# Side-chain swaps in a nanobody against an SRPBCC domain protein

The starting design was a nanobody that sat with its CDR3 along a helical face of its target, an SRPBCC domain-containing protein from Bacteroidota, while CDR1 and CDR2 met neighbouring aromatic patches.

Target sequence: MFQIFHDVDIKASASDIYKMITTEEGLNIWWTTKSSGTPQINQQYNFYFTDDYDWYARVIDCETDKFINFKLEKADKDWISTSLKFEIIPKDTTTNMLRFEHIGWKQANDHFRRTNFCWGQYLAIMKKWLEK

Starting nanobody: QVQLQESGGGLVQPGGSLRLSCAASGSDLRVSHAGWYRQAPGKQREPVAISTPSSVTLYAEPVKGRFTISRDNAQNKVYLQMNSLKPEDTAVYYCWLLNPVRSRESWGQGTQVTVSS

Structure prediction before any mutation:
Amino acid sequence: MFQIFHDVDIKASASDIYKMITTEEGLNIWWTTKSSGTPQINQQYNFYFTDDYDWYARVIDCETDKFINFKLEKADKDWISTSLKFEIIPKDTTTNMLRFEHIGWKQANDHFRRTNFCWGQYLAIMKKWLEK
Amino acid sequence: QVQLQESGGGLVQPGGSLRLSCAASGSDLRVSHAGWYRQAPGKQREPVAISTPSSVTLYAEPVKGRFTISRDNAQNKVYLQMNSLKPEDTAVYYCWLLNPVRSRESWGQGTQVTVSS
């Protein structure tokens, strides 16, 4: 199994970072075109991009302002049964580190390698938004 | 294959205006973060403005209030209106797309903007 890891320092509160990951408004700023869901265990999120790319994940674990773990149920073939884990780790009074993991990849193929780079790009957009 | 073609660059005096345009082909702009980066001589390429699929905009601090990004998803075009131009805005400007479903970043060839008296 292969994994993608990114650690990003963000000068923002844990609550603001958590909202970016868990709310429709937040997700639509940095990643999705549309989205829905509730950050509660066993609830399903929709990650909508187009009618052809209409993805779903389930919250398998979470704690408000600390972490959330999504398991992909409908997505690209390589993404099905992978997990997206977001953890917010205090660094100092103004800065939290967002620890991101995309785990459970069966192959380190071209799609995996490109996705690794693109996650870095999307997380940088979240950081820039929160630090504006 | 995604292709991005910029236009609208040129020479302008300080305080002037330019409008950059980017025509995208082979991609669906409706799913993409789209934007403009710039690179001045001897410097790293830096983000200038980003437009999200949900119509949120992000600007680099030096251009806030002077530059406006917009998009036309139906025509697959991205624009940058640049007002109150300063010599420090002199750079090659690149159109940029980030597609989440293709996991792909795409760049244009760049258009030169020169601001001098």
């Amino acid at each position: 199994m292969f994994q993608i890891f990114h650690d990003v320092d963000i000068k923002a509160s844990a609550s603001d970072i958590y909202k970016m990951i868990t709310t429709e408004e937040g997700l639509n700023i940095w990643w999705t075109t549309k989205s829905s869901g509730t950050p509660q265990i066993n609830q399903q999120y929709n990650f909508y991009f187009t009618d052809d790319y209409d993805w779903y994940a389930r919250v398998i674990d979470c704690e408000t302002d600390k972490f959330i773990n999504f398991k992909l149920e409908k997505a690209d073939k390589d993404w099905i049964s992978t997990s997206l884990k977001f953890e917010i780790i205090p660094k100092d009074t103004t800065t939290n580190m967002l620890r991101f993991e995309h785990i459970g990849w069966k192959q380190a193929n071209d799609h995996f390698r490109r996705t690794n780079f693109c996650w870095g790009q999307y997380l940088a957009i979240m950081k820039k938004w929160l630090e504006k | 294959q995604v292709q991005l073609q910029e236009s609208g660059g040129g020479l302008v005096q300080p305080g002037g205006s330019l409008r950059l345009s980017c025509a995208a082909s082979g991609s669906d702009l409706r799913v993409s973060h789209a934007g403009w980066y710039r690179q001045a001589p001897g410097k790293q390429r830096e983000p200038v403005a980003i437009s999200t699929p949900s119509s949120v905009t992000l600007y680099a601090e030096p251009v806030k209030g002077r530059f406006t990004i917009s998009r036309d998803n139906a025509q697959n075009k991205v624009y940058l209106q640049m007002n109150s131009l300063k010599p420090e805005d002199t750079a090659v400007y690149y159109c940029w797309l980030l597609n989440p479903v293709r996991s792909r970043e795409s760049w244009g060839q760049g258009t030169q903007v020169t601001v001098s008296s």

Numbering runs sequentially along each chain, without an antibody scheme. Binding was never measured; all structures and outcomes here were computed. Each variant was compared with the template, the best design up to that point.

## Leu98Val

Leu98Val was predicted to bind far worse than the template. In CDR3, leucine had rested on the target's helical Cys118, Gln121 and Tyr122, its backbone hydrogen-bonding to Tyr122. The shorter valine may have lacked the reach, but the variant gave no reliable pose to inspect.

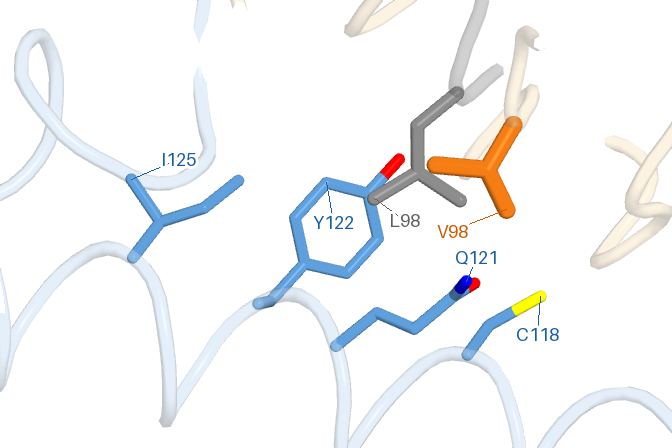
Leu98Val beside target Cys118, Gln121, Tyr122 and Ile125, with the old side chain gray, the new one orange and target residues blue. Each close-up shows one of several predicted models, with close polar atoms joined by dashes; the description keeps to bonds found in a majority of the models.

## Asn99Leu

Putting Asn99Leu into the template loosened its predicted grip. Both side chains only grazed target Tyr122, so the cost was probably indirect: the binder's His33 lost a hydrogen bond to the backbone of target Ile29 and its packing against Trp30.

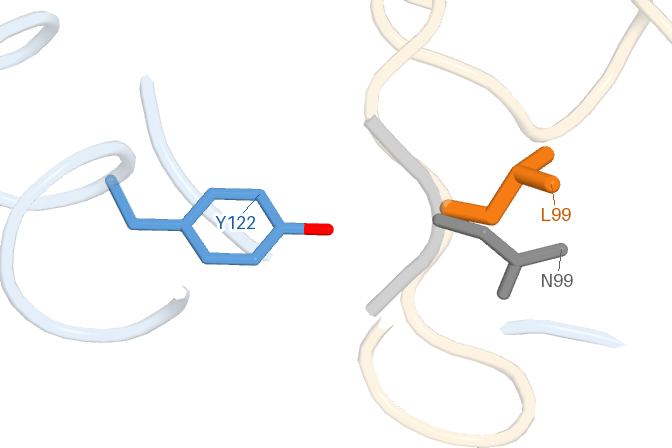
Asn99Leu near target Tyr122.

## Ser103Leu and Glu105Ile

Following Ser103Leu and Glu105Ile, the modelled binding was weaker. Serine had hydrogen-bonded to target Thr115, and glutamate to Gln121. Leucine now reached target Trp79, Cys118 and Tyr122, and isoleucine lay across Phe117, Cys118 and Gln121. The extra packing apparently did not repay the lost hydrogen bonds, though neither swap was tested alone.

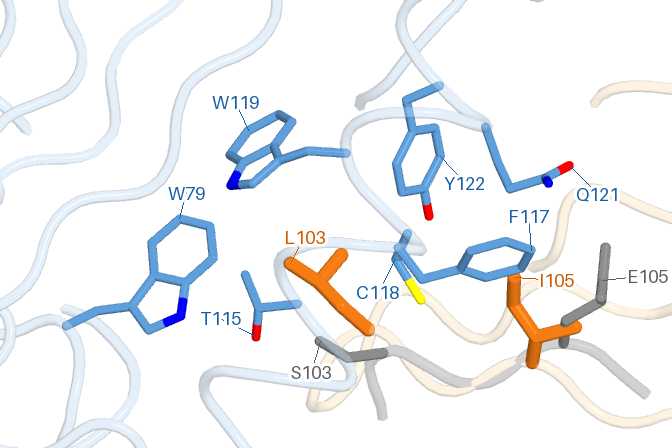
Ser103Leu and Glu105Ile with target Trp79, Thr115, Phe117, Cys118, Gln121 and Tyr122.

## Leu58Phe

The prediction put Leu58Phe about level with the template. This CDR2 leucine touched target Trp129, and the ring spread onto Ile125 and Lys128 as well. The binder's His33 meanwhile lost contact with target Trp31, perhaps offsetting the gain. Leucine stayed.

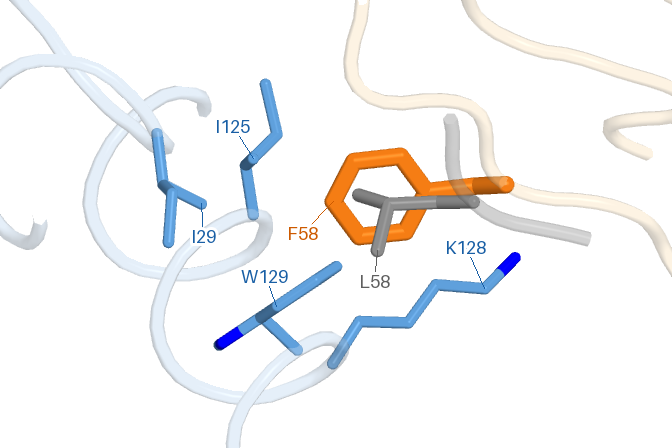
Leu58Phe near target Ile125, Lys128 and Trp129.

## His33Phe and Pro100Ala

With His33Phe and Pro100Ala in place, predicted binding improved, and the pair entered the template. In CDR1, phenylalanine gave up histidine's hydrogen bonds to the backbone of target Ile29 and Trp30 but still packed against Trp30, Tyr122 and Ile125. Alanine kept proline's contacts with target Phe49 and Tyr122 and added a backbone hydrogen bond to Tyr122, plausibly through the amide hydrogen that proline lacks. The two contributions could not be separated.

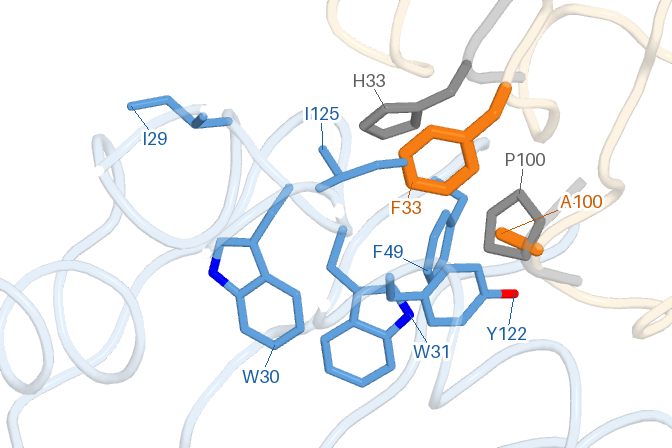
His33Phe and Pro100Ala among target Ile29, Trp30, Trp31, Phe49, Tyr122 and Ile125.

## Ala100Val

Ala100Val was judged the tighter binder in the model and was carried forward. Valine kept the same target partners, Phe49 and Tyr122, and the same backbone hydrogen bond. No new contact explained the gain, though a larger aliphatic group may have filled the space between the rings better.

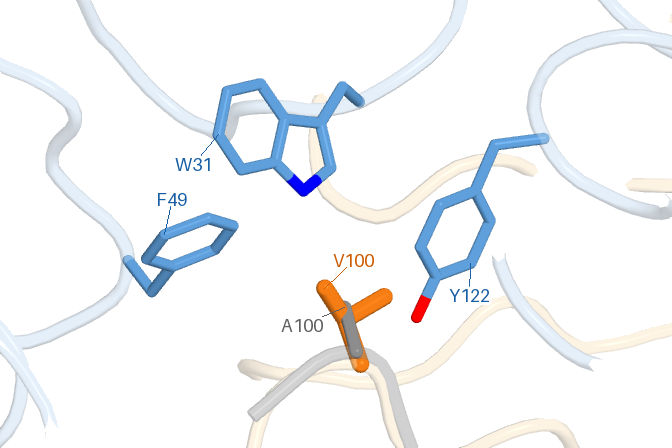
Ala100Val beside target Trp31, Phe49 and Tyr122.

## Asn99Tyr and Val100Pro

Grafting in Asn99Tyr and Val100Pro sharply weakened the predicted grip. Tyrosine, like asparagine, merely brushed target Tyr122. Proline still met Phe49 and Tyr122 but lost the backbone hydrogen bond, and CDR1 shed contacts with target Phe49 and Thr50. Either swap could have disturbed the loop.

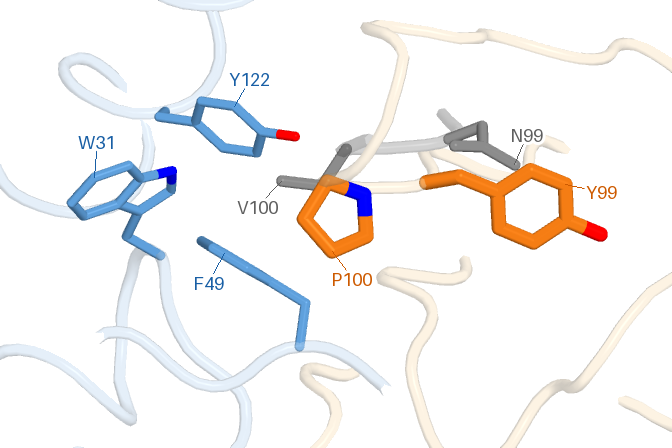
Asn99Tyr and Val100Pro near target Trp31, Phe49 and Tyr122.

## Arg104Phe

After Arg104Phe, the target was expected to be held about as well as before. The CDR3 arginine had lain against target Arg114, two positive charges side by side. Phenylalanine kept the contact without the charge, which suggested that any repulsion had cost little. The template kept arginine.

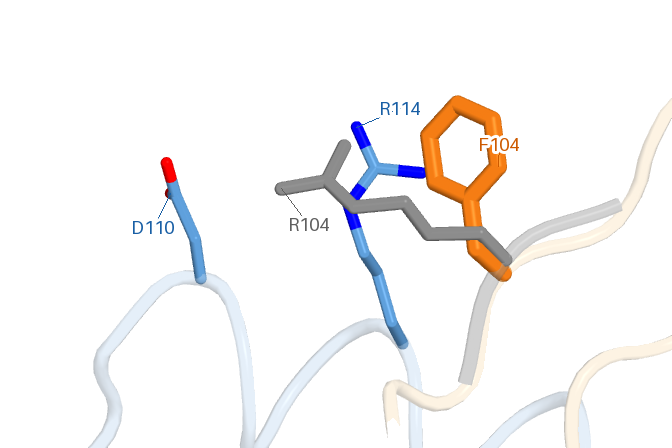
Arg104Phe near target Asp110 and Arg114.

## Ser103Asp

Ser103Asp came out far looser than the template in the prediction. Serine had touched target Arg114 and hydrogen-bonded to Thr115, whereas aspartate bonded to His111, Thr115 and Tyr122 and packed more widely. Those contacts did not explain the loss; stripping water from a carboxylate here may have cost more than the bonds returned.

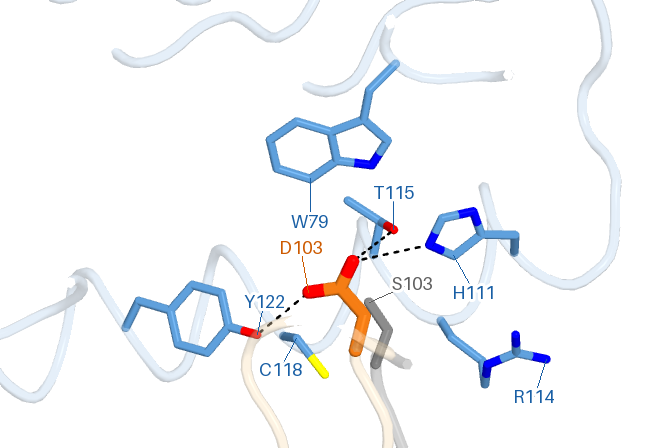
Ser103Asp among target Trp79, His111, Arg114, Thr115, Cys118 and Tyr122.

## Arg104Glu

With Arg104Glu in place, computed binding was essentially unchanged, and the swap was left out. Reversing the charge beside target Arg114 could have made a salt bridge, but glutamate only skimmed Arg114 and Cys118. Charge seemed to matter little here.

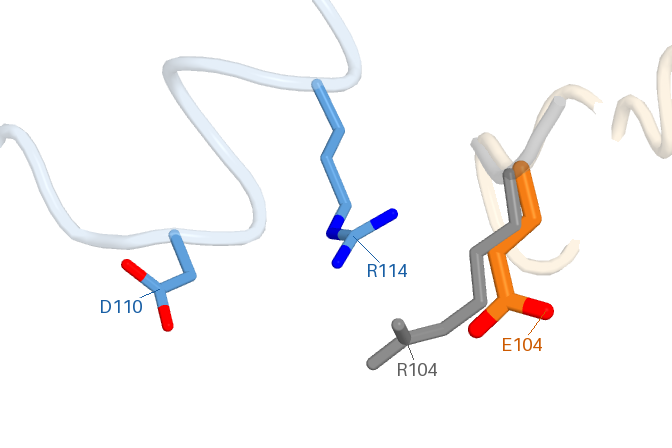
Arg104Glu near target Asp110 and Arg114.

## Val31Thr and Arg104Phe

The variant pairing Val31Thr with Arg104Phe was predicted to bind better and became the template. In CDR1, threonine met target Phe49 and Thr50 just as valine had, while phenylalanine made only glancing contact with Arg114 and Cys118. The binder's Val101 gained packing on target Trp55, but it had also done so with Arg104Phe alone. That earlier neutral result pointed to threonine or the combination, for reasons the contacts did not reveal.

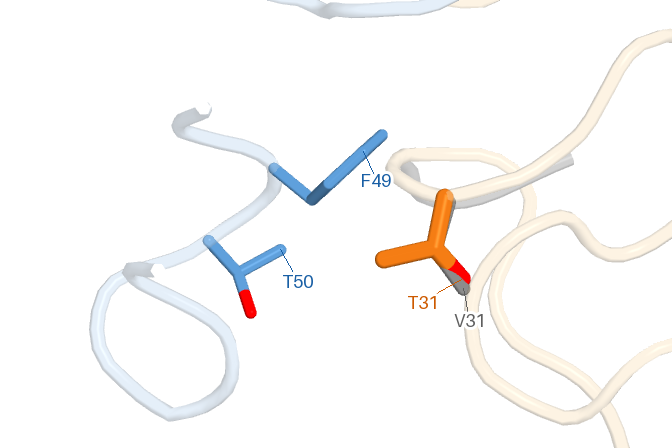
Val31Thr beside target Phe49 and Thr50.

## Phe33His

Restoring histidine with Phe33His tightened the modelled grip, and the swap was kept. Histidine gave up phenylalanine's contact with target Tyr122, retained Trp30 and Ile125, and hydrogen-bonded to the Trp30 backbone. The binder's Thr52 gained a bond to the backbone of target Ile29, Val100 reached target Trp31, and the backbone bond to Tyr122 passed from binder Val100 to Asn99. A ring able to hydrogen-bond seemed to suit this site, hinting that the earlier paired gain had come from replacing proline.

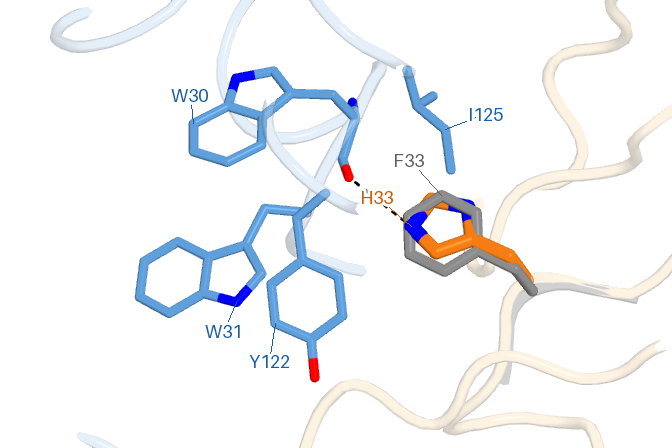
Phe33His among target Trp30, Trp31, Tyr122 and Ile125.

## Leu98Ser

Following Leu98Ser, weaker binding was predicted. Serine hydrogen-bonded to target Gln121 but abandoned leucine's packing across Cys118, Gln121 and Tyr122. One polar bond was apparently a poor exchange for that nonpolar cover.

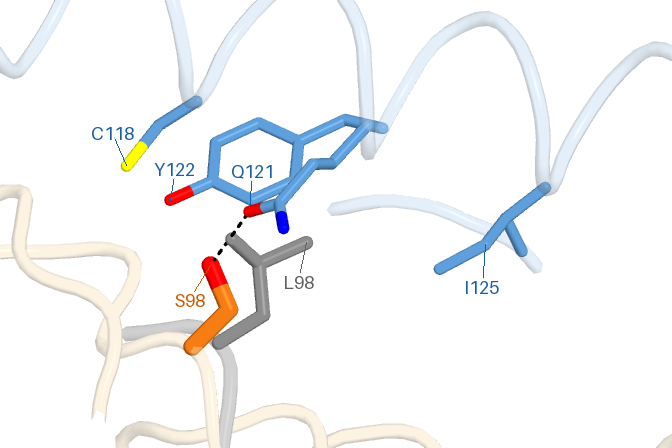
Leu98Ser beside target Cys118, Gln121, Tyr122 and Ile125.

## Leu98Trp and Glu105His

The model placed Leu98Trp with Glu105His far below the template. Tryptophan lost target Cys118 and reached Ile125, while histidine stayed on Phe117 without glutamate's hydrogen bond to Gln121. The binder's His33 and Val100 also lost their packing on target Trp30 and Trp31, respectively. The bulky indole may have displaced them, though the blame could not be assigned to one swap.

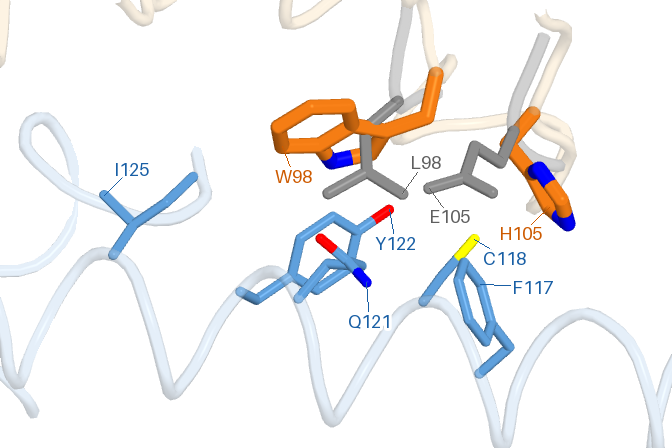
Leu98Trp and Glu105His along target Phe117, Cys118, Gln121, Tyr122 and Ile125.

## Val56Gly

With Val56Gly in place, the target was predicted to be engaged less well. This CDR2 valine had leaned on target Ile29; glycine made no lasting contact, and the binder's Thr52 lost its bond to the Ile29 backbone. The side chain had probably helped to seat the loop.

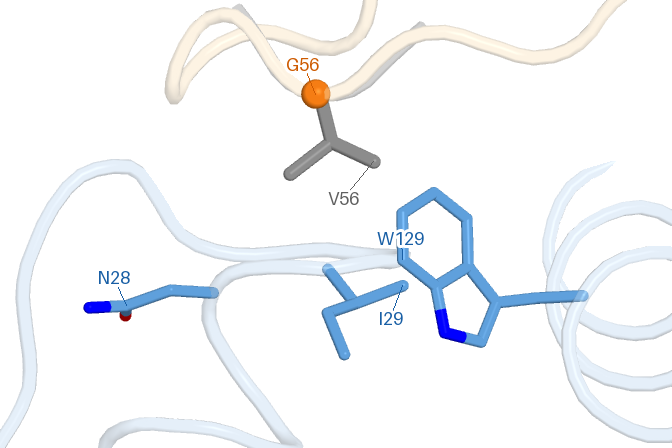
Val56Gly near target Asn28, Ile29 and Trp129.

## Val100Gly

Val100Gly was judged far worse in predicted binding. Valine had nestled among target Trp31, Phe49 and Tyr122, whereas glycine offered only a backbone hydrogen bond to Tyr122. That bond seemingly could not make up for an emptied aromatic pocket and a more flexible loop.

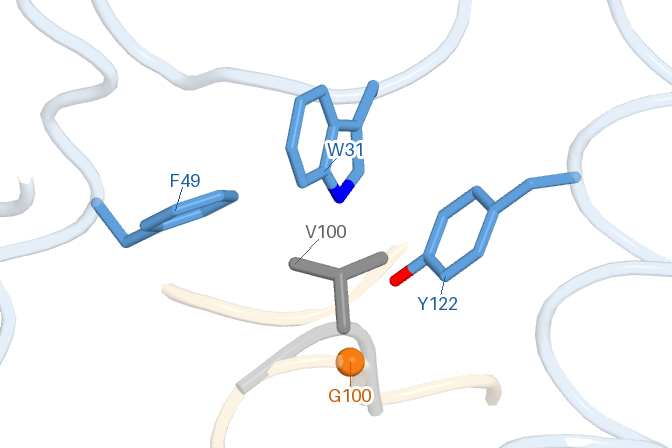
Val100Gly beside target Trp31, Phe49 and Tyr122.

## What this target wants from a binder

The best design was the template left by Phe33His, differing from the start by Val31Thr, Pro100Val and Arg104Phe. It was predicted to bind far better than the starting nanobody, with a confidently modelled interface.

Final nanobody: QVQLQESGGGLVQPGGSLRLSCAASGSDLRTSHAGWYRQAPGKQREPVAISTPSSVTLYAEPVKGRFTISRDNAQNKVYLQMNSLKPEDTAVYYCWLLNVVRSFESWGQGTQVTVSS

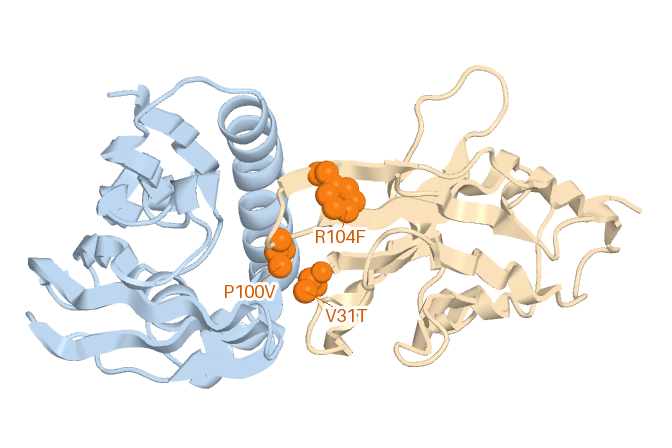
The final complex, with the target pale blue, the binder pale orange and the side chains that differ from the start as orange spheres.

The predictions favored well-fitted aliphatic side chains in CDR3: leucine at 98 against target Cys118, Gln121 and Tyr122, and valine at 100 among Trp31, Phe49 and Tyr122. The binder's Val101, never varied, extended that patch to target Tyr53 and Trp55, and in CDR2, Val56 covered target Ile29.

Around this core they favored specific hydrogen bonds, from binder His33 to the backbone of target Trp30, Ser103 to target Thr115, and Glu105 to target Gln121, although Glu105 was only ever changed in pairs. Asparagine remained the preferred residue at 99. Binder positions 58 and 104 were tolerant, and threonine at 31 was supported only alongside Phe104.

The predictions argued against shrinking binder positions 56, 98 or 100, placing a carboxylate at 103, or putting a large hydrophobic side chain at 99. Variants that introduced tryptophan at 98 or proline at 100 also fared badly, each with a second swap. Additional contacts alone were no guide to better modelled binding.